# Reading a nanobody's interface with HPr

A glycine sits in a loop of the phosphocarrier protein HPr, beside a strand, with no side chain to cover its backbone. HPr is our target, and the binder is a nanobody that meets this loop and the neighboring strands. All structures here are computed, so read every binding effect as a prediction, not a measurement.

The target sequence: MKSFDYVIKDPVGMHARPAAVLAKLVKESMTDVIITANGKSVDASQLMLVMGMGIKMGTKINVTIEGAKEEEAEEKLKEFFESRL

The starting nanobody: EVQLQASGGGLVQAGGSLRLSCAASGRKIRFPAVAWFRQAPGKEREFVTAILWATKITSYTDSVKGRFTISRDNAKNTVYLEMNSLKPEDTAVYYCATALPGVDVNAVSPSNVAYWGQGTQVTVSS

Folding the sequences together gives this model.
């Protein structure tokens, strides 16, 4: 199980375009990925659930990853957040 | 297809302690909040406590704060309820449950539960 926090920097927050890229990344990783924010947790592969979380600029999120390739998935997810959000 | 089984109930004297377990079979219970509810005879099922699996952020109903502790063990796919300083009013059937995805840990209620577990009886004698 791998886990990291991230503070959203994108002024629009978790909008549809990055949420769709995230969902695809998570599905391709073949790992279970949970995003937690604002007291809520959702499956990060589920685009509509992620968009419903109210993630805005300055929101601190947690990303939890579990699976055989969780280390590789963690690296790619950190790069995604740092580059896109 | 998650099946939840609460266990560890029993008869205890007031002031005593019990530890309840909620084991999942089938799929791991990682995505939603996991909660304990209880139902006393003749009463509606009520919220006791919840935990976000991923971060371990918790919520407690006021009447159990300081006495009850929810926790989880990722390796065992199990949630626990440590109950201390038990009172006769804690007598109930205790249920574990999973909330629907995206439910705020502070807003878990019977109306936003996805799966209910089988209950375990806790009886606190005076």
């Amino acid at each position: 199980m791998k886990s990291f926090d991230y503070v959203i920097k994108d002024p629009v927050g978790m909008h549809a375009r990055p949420a769709a890229v995230l969902a695809k990344l998570v599905k391709e990783s073949m790992t279970d990925v949970i995003i937690t924010a604002n007291g809520k947790s959702v499956d990060a592969s589920q685009l509509m659930l992620v968009m419903g979380m109210g993630i805005k600029m300055g929101t601190k999120i947690n990303v939890t990853i579990e699976g055989a390739k969780e280390e590789e998935a963690e690296e790619k997810l950190k790069e995604f957040f740092e580059s896109r959000l | 297809e998650v099946q939840l089984q609460a266990s560890g109930g029993g008869l205890v004297q007031a002031g005593g302690s019990l530890r309840l377990s909620c084991a999942a079979s089938g799929r791991k219970i990682r995505f939603p909040a996991v909660a304990w509810f209880r139902q006393a005879p003749g009463k509606e099922r009520e919220f006791v406590t919840a935990i976000l699996w991923a971060t371990k952020i918790t919520s407690y109903t006021d009447s159990v704060k300081g006495r009850f502790t929810i926790s989880r063990d990722n390796a065992k796919n199990t949630v626990y309820l440590e109950m201390n300083s038990l009172k006769p009013e804690d007598t109930a059937v205790y249920y574990c449950a999973t909330a629907l995805p995206g439910v705020d840990v502070n807003a878990v209620s019977p109306s936003n539960v996805a799966y209910w577990g089988q209950g375990t009886q806790v009886t606190v004698s005076s």

Numbering runs sequentially along each chain, without an antibody scheme. The glycine is HPr's Gly39. The nanobody's CDR3 loop makes backbone hydrogen bonds to it and to HPr's Ser41. CDR2 rests on the target's Ile34, Thr36, Gly39 and Asn62, while CDR1 reaches its Ile34, Asp43 and Glu66.

Every substitution is in the nanobody. Each mutant is built from and compared with the reference, the best design so far.

## Mutant 1

Problem: Take arginine 30 to glycine, phenylalanine 31 to tyrosine and aspartate 104 to tyrosine. Is the predicted binder stronger or weaker than the reference?

Solution: Much weaker. In the reference, Arg30 forms a salt bridge with HPr's Glu66, Phe31 lies against its Ile34 and Asp43, and Asp104 touches its Lys40. The mutant has no reliable pose, and no single substitution can be blamed.

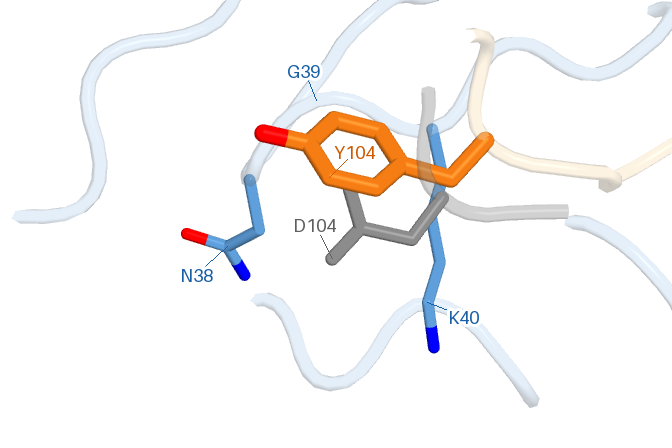
Aspartate 104 to tyrosine, with the old side chain gray, the new one orange, and HPr's Asn38, Gly39 and Lys40 blue. Dashes in these pictures mark polar contacts in a single prediction; some don't hold up in repeat predictions, and the text doesn't count them.

## Mutant 2

Problem: Is aspartate 104 to glycine, in CDR3, a neutral change for predicted binding?

Solution: No, it is highly detrimental. Glycine removes the side chain that rests against HPr's Lys40, and the pose becomes uncertain. Losing a negative charge near that lysine may matter, as may a looser loop.

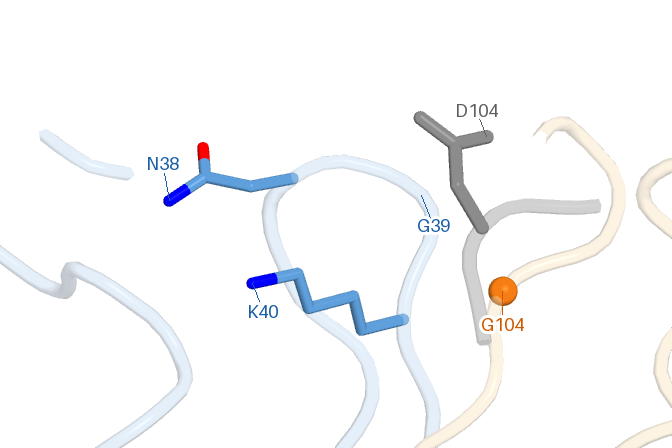
Aspartate 104 to glycine, with HPr's Asn38, Gly39 and Lys40.

## Mutant 3

Problem: Would threonine 55 to valine, in CDR2, be worth keeping?

Solution: Not especially; predicted binding barely changes. Valine has threonine's branched shape and still contacts HPr's Thr36 and Asn62, suggesting that the hydroxyl is dispensable. Elsewhere, the binder's Pro32 meets HPr's Ser41, while its Phe31 leaves the target. The reference keeps threonine.

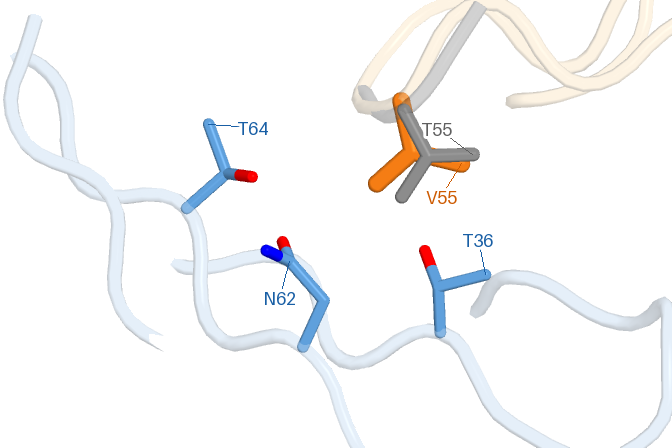
Threonine 55 to valine, with HPr's Thr36, Asn62 and Thr64.

## Mutant 4

Problem: Should we expect leucine 52 to tyrosine, alanine 107 to leucine and valine 113 to isoleucine to leave binding intact, or change it?

Solution: Expect a large change for the worse. Of these positions, only Leu52 steadily touches HPr, at Gly39. A ring might fit poorly against that backbone, but with no dependable pose and several substitutions, this remains a guess.

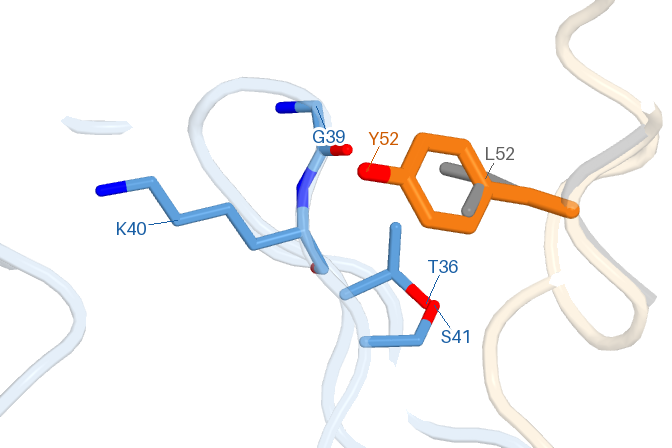
Leucine 52 to tyrosine, overlaid on the reference pose, with HPr's Thr36, Gly39, Lys40 and Ser41.

## Mutant 5

Problem: What is the likely effect of arginine 30 to valine, phenylalanine 31 to valine and leucine 52 to proline?

Solution: Likely a large loss in binding, with no clear placement on HPr. Val30 cannot pair with the target's Glu66, Val31 offers less surface to its Ile34, and proline constrains the CDR2 backbone. Any of these could contribute.

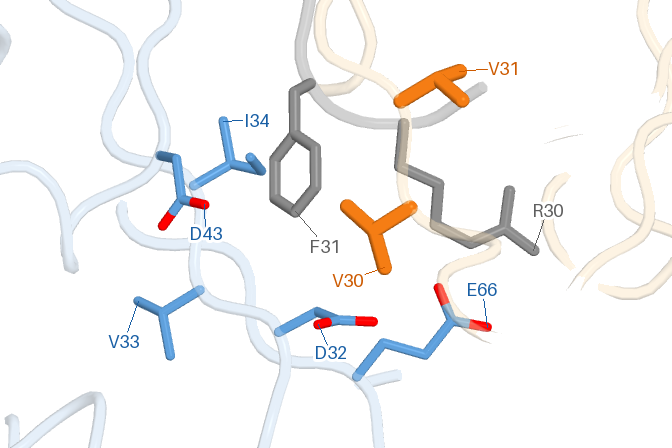
Arginine 30 to valine and phenylalanine 31 to valine, with HPr's Asp32, Ile34, Asp43 and Glu66.

## Mutant 6

Problem: If built, would the aspartate 104 to leucine mutant beat the reference?

Solution: Probably not; it is predicted to fall far short, and its pose is unresolved. Leucine branches like aspartate but is nonpolar. Since glycine also fares badly, simply filling the space beside HPr's Lys40 seems insufficient.

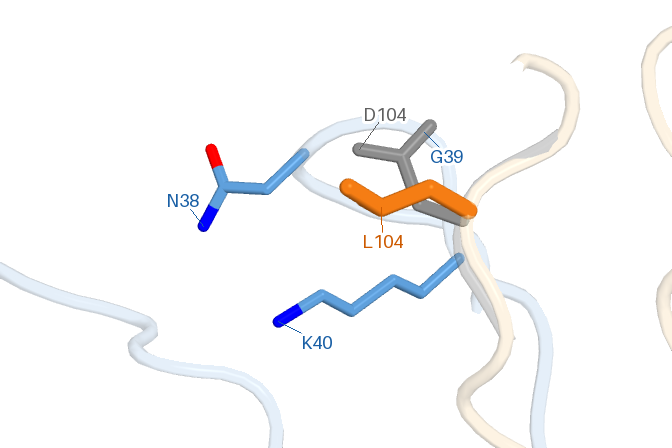
Aspartate 104 to leucine, overlaid on the reference pose, with HPr's Asn38, Gly39 and Lys40.

## Mutant 7

Problem: Do arginine 27 to aspartate, phenylalanine 31 to leucine and aspartate 104 to glutamate give a stronger or weaker predicted binder?

Solution: A far weaker one, without a trustworthy pose. Arg27 has no steady contact in the reference, but aspartate makes CDR1 more negative near an acidic surface. Leu31 lacks the ring that meets HPr's Ile34, and Glu104 keeps its charge on a longer arm. These effects cannot be separated.

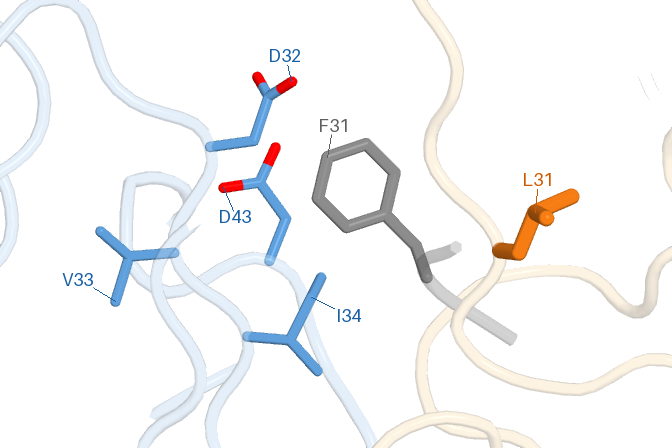
Phenylalanine 31 to leucine, with HPr's Asp32, Val33, Ile34 and Asp43.

## Mutant 8

Problem: Is arginine 30 to phenylalanine, in CDR1, neutral for predicted binding?

Solution: No, it is highly beneficial. Position 30 gives up its salt bridge with HPr's Glu66, and Phe30 makes no steady contact itself. Instead, the binder's Arg27 pairs with HPr's Asp32, and its Ile29 settles against HPr's Asp32 and Asp43 as Phe31 lets go. The gain seems to come from rearranging the loop. This mutant becomes the reference.

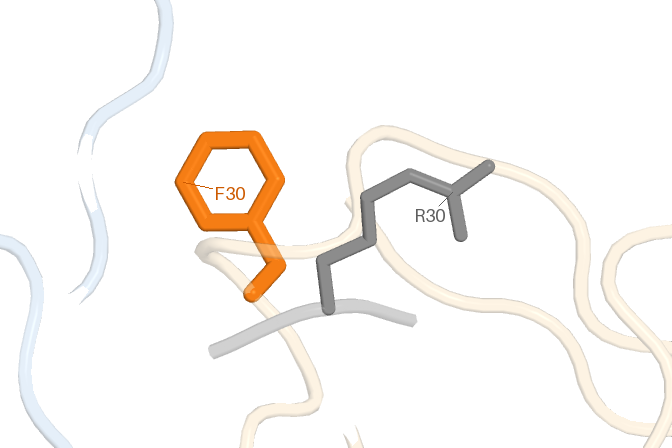
Arginine 30 to phenylalanine, with the old binder overlaid on the new pose and no target residue near enough to draw.

## Mutant 9

Problem: Would arginine 27 to leucine, lysine 28 to arginine and leucine 52 to phenylalanine be worth keeping?

Solution: No, predicted binding declines steeply and the placement is unreliable. Leu27 cannot form the salt bridge to HPr's Asp32. Arg28 retains the charge that pairs with HPr's Glu66, and Phe52 brings a ring to the position facing its Gly39. Their individual effects are unknown.

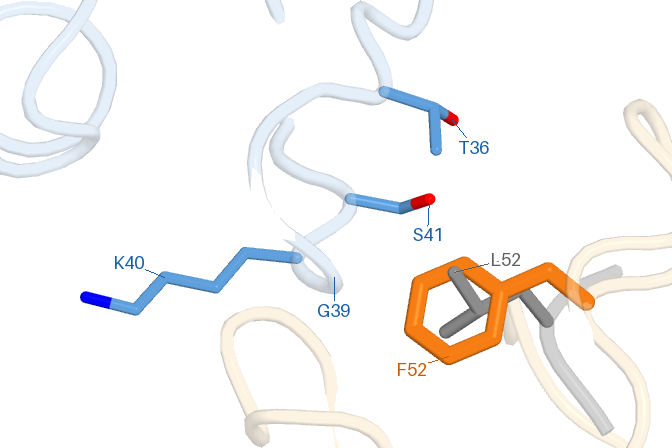
Leucine 52 to phenylalanine, with HPr's Thr36, Gly39, Lys40 and Ser41.

## Mutant 10

Problem: Should arginine 27 to glycine, proline 101 to alanine and valine 105 to leucine leave predicted binding intact?

Solution: They change it, much for the worse, and no convincing pose emerges. Gly27 cannot pair with HPr's Asp32. In CDR3, Pro101 had rested on HPr's helical Leu49, and Val105 had bonded to the backbone of its Gly39. Changing both may also reshape that loop.

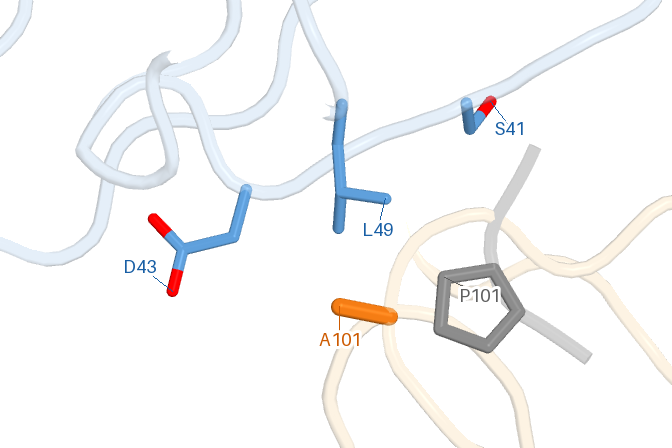
Proline 101 to alanine, with HPr's Ser41, Asp43 and Leu49.

## Mutant 11

Problem: What is the likely effect of phenylalanine 30 to arginine, threonine 55 to valine and valine 105 to isoleucine?

Solution: Likely a large loss in binding. Val55 and Ile105 preserve their positions' contacts. Arg30 forms a salt bridge with HPr's Asp32, but the binder's Arg27 and Ile29 lose their hold. This fits with Phe30 organizing CDR1, although the reversal is not tested alone here.

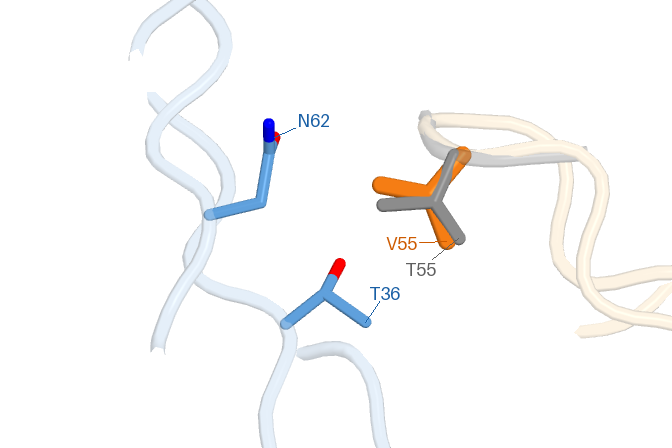
Threonine 55 to valine, with HPr's Thr36 and Asn62.

## Mutant 12

Problem: Would a mutant with proline 32 to leucine, alanine 107 to lysine and valine 113 to isoleucine beat the reference?

Solution: Most likely yes, by a wide predicted margin. The binder's Pro32 touches only HPr's Ser41, whereas Leu32 also reaches its nonpolar Ile34 and Val42. The binder's Arg27 and Lys28 gain packing against HPr's Asp32 and Glu66, respectively. Lys107 and Ile113 stay clear of the target, so leucine is the plausible cause, though it is not isolated. All three substitutions enter the reference.

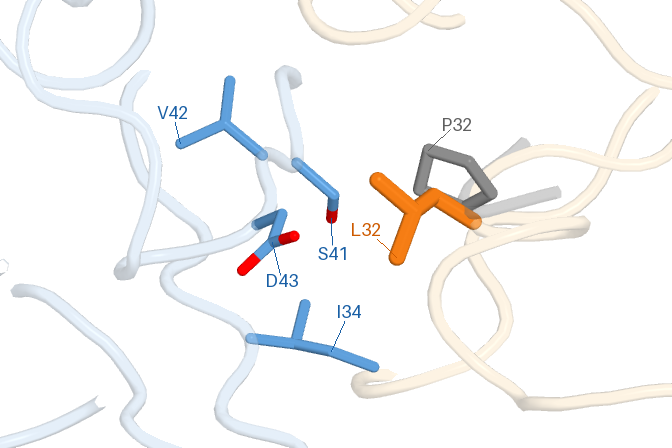
Proline 32 to leucine, with HPr's Ile34, Ser41, Val42 and Asp43.

## Mutant 13

Problem: Does alanine 54 to methionine, in CDR2, make a stronger or weaker predicted binder?

Solution: A much weaker one, with no settled pose. Alanine's methyl group sits against HPr's Ile34 and Thr64, where a long side chain may lack room.

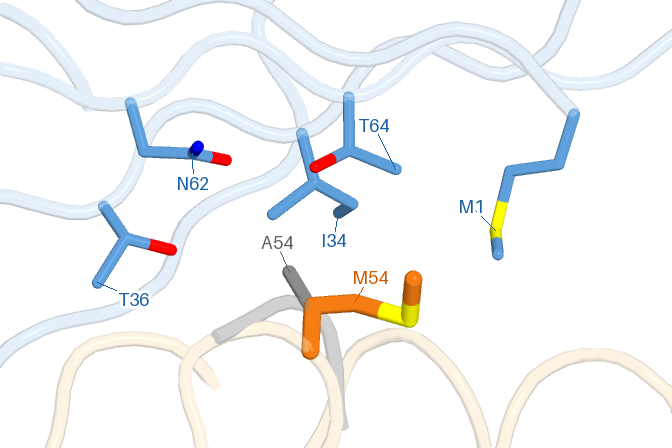
Alanine 54 to methionine, with HPr's Met1, Ile34, Thr36, Asn62 and Thr64.

## Mutant 14

Problem: Are leucine 32 to serine, leucine 52 to histidine and aspartate 104 to leucine together neutral for predicted binding?

Solution: No, they are severely detrimental, leaving the pose in doubt. Polar residues replace the leucines that contact HPr's Ile34, Val42 and Gly39. Leu104 is already unfavorable alone, so we learn little about the others.

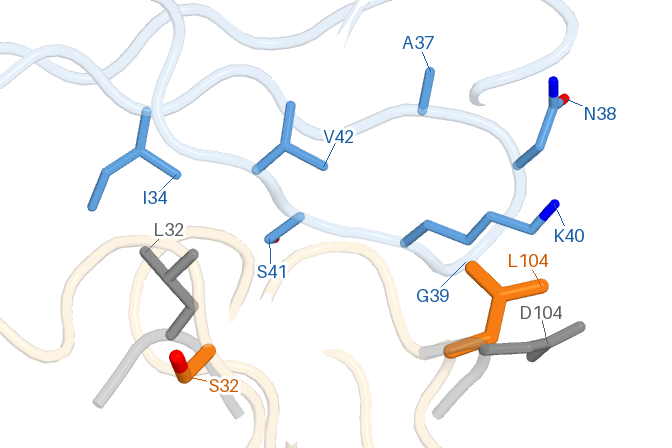
Aspartate 104 to leucine and leucine 32 to serine, overlaid on the reference pose, with HPr's Ile34, Gly39, Lys40, Ser41 and Val42.

## Mutant 15

Problem: Would alanine 54 to serine be worth keeping?

Solution: No, predicted binding drops sharply, and the mutant cannot be placed reliably. Serine adds only a hydroxyl, which may go unpaired against HPr's Ile34. Together with methionine's result, this suggests that the position needs to be both small and nonpolar.

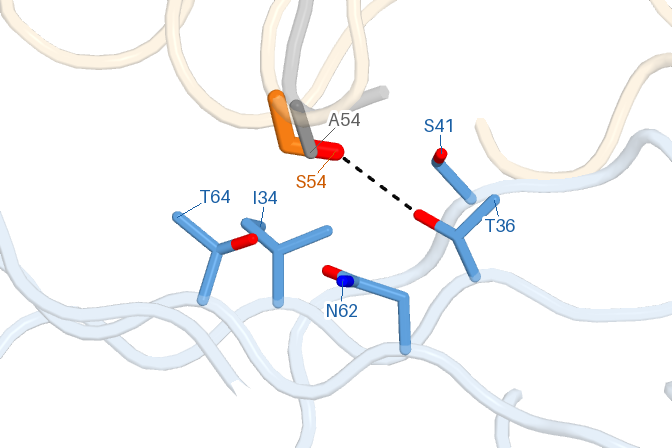
Alanine 54 to serine, with HPr's Ile34, Thr36, Asn62 and Thr64.

## Mutant 16

Problem: Should we expect isoleucine 29 to tyrosine, in CDR1, to leave binding intact?

Solution: Expect a change for the worse. Ile29 lies against HPr's Asp32 and Asp43, but Tyr29 has no lasting contact. The binder's Phe30 moves onto those residues and HPr's Ile34, while Arg27 loses its salt bridge and Lys28 its packing. The ring apparently pushes CDR1 into a less favorable arrangement.

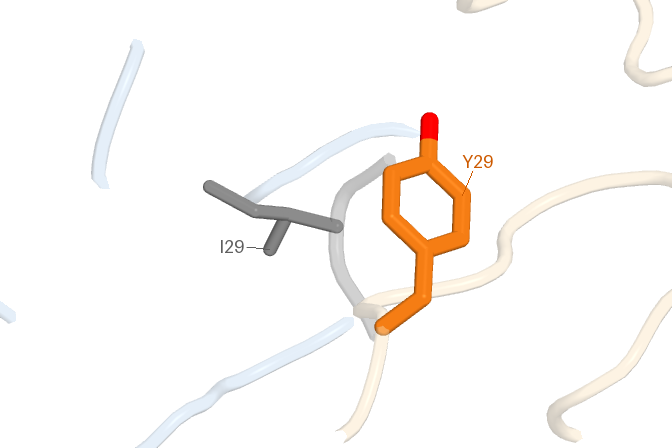
Isoleucine 29 to tyrosine, with the old binder overlaid on the new pose and no target residue near enough to draw.

## Mutant 17

Problem: What is the likely effect of lysine 28 to proline, glycine 102 to asparagine and aspartate 104 to threonine?

Solution: Likely a major loss in binding, with no credible pose. The substitutions remove opposite charges facing HPr's Glu66 and Lys40, and add a side chain where Gly102 bonds to the backbone of HPr's Ser41. Each could cost something.

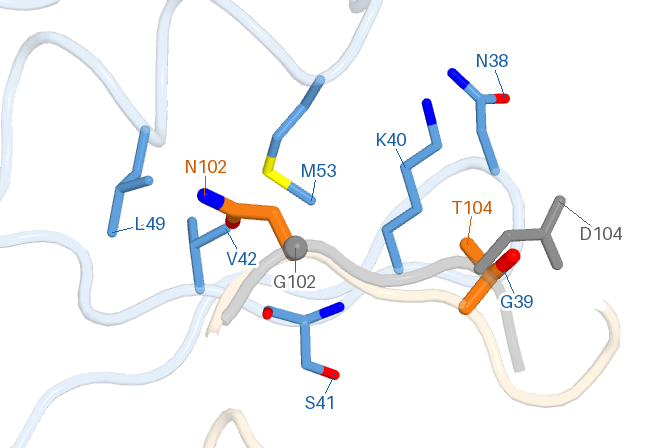
Glycine 102 to asparagine and aspartate 104 to threonine, overlaid on the reference pose, with HPr's Gly39, Lys40, Ser41 and Leu49.

## Mutant 18

Problem: Would a mutant with phenylalanine 31 to arginine, leucine 100 to alanine and valine 105 to isoleucine beat the reference?

Solution: Probably not; its predicted binding is far poorer. Positions 31 and 100 have no steady contact in the reference. Arg31 now pairs with HPr's Glu66, and Lys28 switches to HPr's Asp32, which Arg27 leaves. Ala100 stays off the target, while Ile105 keeps the backbone bond to HPr's Gly39 and adds packing there. These contacts do not readily explain so large a loss.

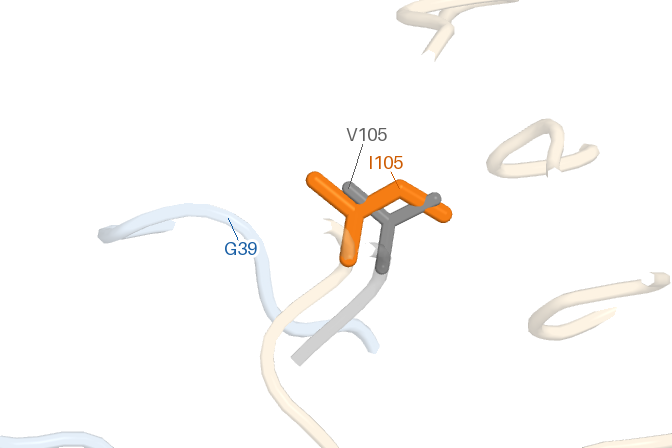
Valine 105 to isoleucine, with HPr's Gly39.

## Mutant 19

Problem: Do leucine 32 to isoleucine, leucine 52 to alanine and aspartate 104 to glutamate give a stronger or weaker predicted binder?

Solution: A far weaker one, whose pose is undetermined. Ile32 branches differently from the leucine against HPr's Ile34, Ala52 has less reach toward its Gly39, and Glu104 is longer beside its Lys40. Each keeps its chemical class, so shape may be the issue.

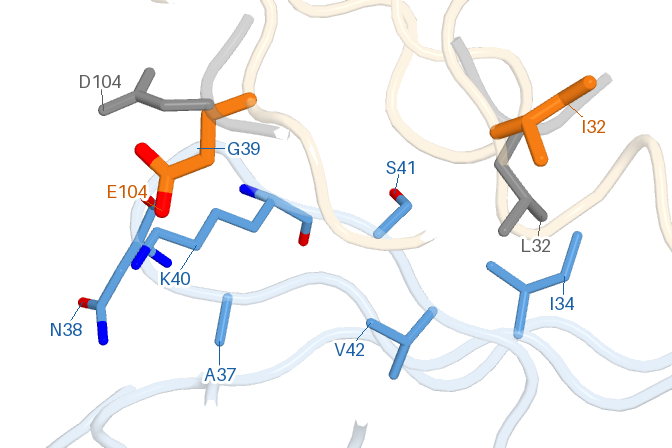
Aspartate 104 to glutamate and leucine 32 to isoleucine, overlaid on the reference pose, with HPr's Ile34, Gly39, Lys40, Ser41 and Val42.

## What HPr wants from a binder

Mutant 12 is the best design overall, carrying Phe30, Leu32, Lys107 and Ile113. It has a confidently modeled interface and is predicted to bind far better than the start.

Its sequence: EVQLQASGGGLVQAGGSLRLSCAASGRKIFFLAVAWFRQAPGKEREFVTAILWATKITSYTDSVKGRFTISRDNAKNTVYLEMNSLKPEDTAVYYCATALPGVDVNKVSPSNIAYWGQGTQVTVSS

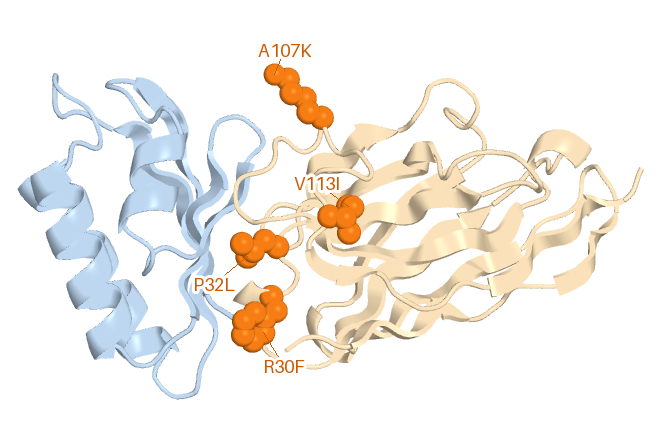
The whole complex, with HPr pale blue, the nanobody pale orange, and side chains that differ from the start as orange spheres.

In CDR1, the predictions favor Arg27 and Lys28 facing HPr's acidic Asp32 and Glu66, Ile29 against its Asp32 and Asp43, and Leu32 across its Ile34, Ser41 and Val42. Phe30 appears to help indirectly. In the framework, Asn74 touches HPr's Met1 and hydrogen bonds to its Glu66, though this position is untested.

In CDR2, they favor small, nonpolar Ala54 against HPr's Ile34 and Thr64, and either threonine or valine at 55. Leu52 covers HPr's Gly39, but is only ever replaced alongside other substitutions.

In CDR3, they favor keeping the backbone bonds from Gly102 and Val105 to HPr's Ser41 and Gly39, Pro101 on its Leu49, and the short, acidic Asp104 beside its Lys40.

The clearest things to avoid are bulk or a hydroxyl at 54, glycine or leucine at 104, and tyrosine at 29. A new salt bridge is no guarantee of better predicted binding: the arrangement of the whole CDR1 loop seems to count for more.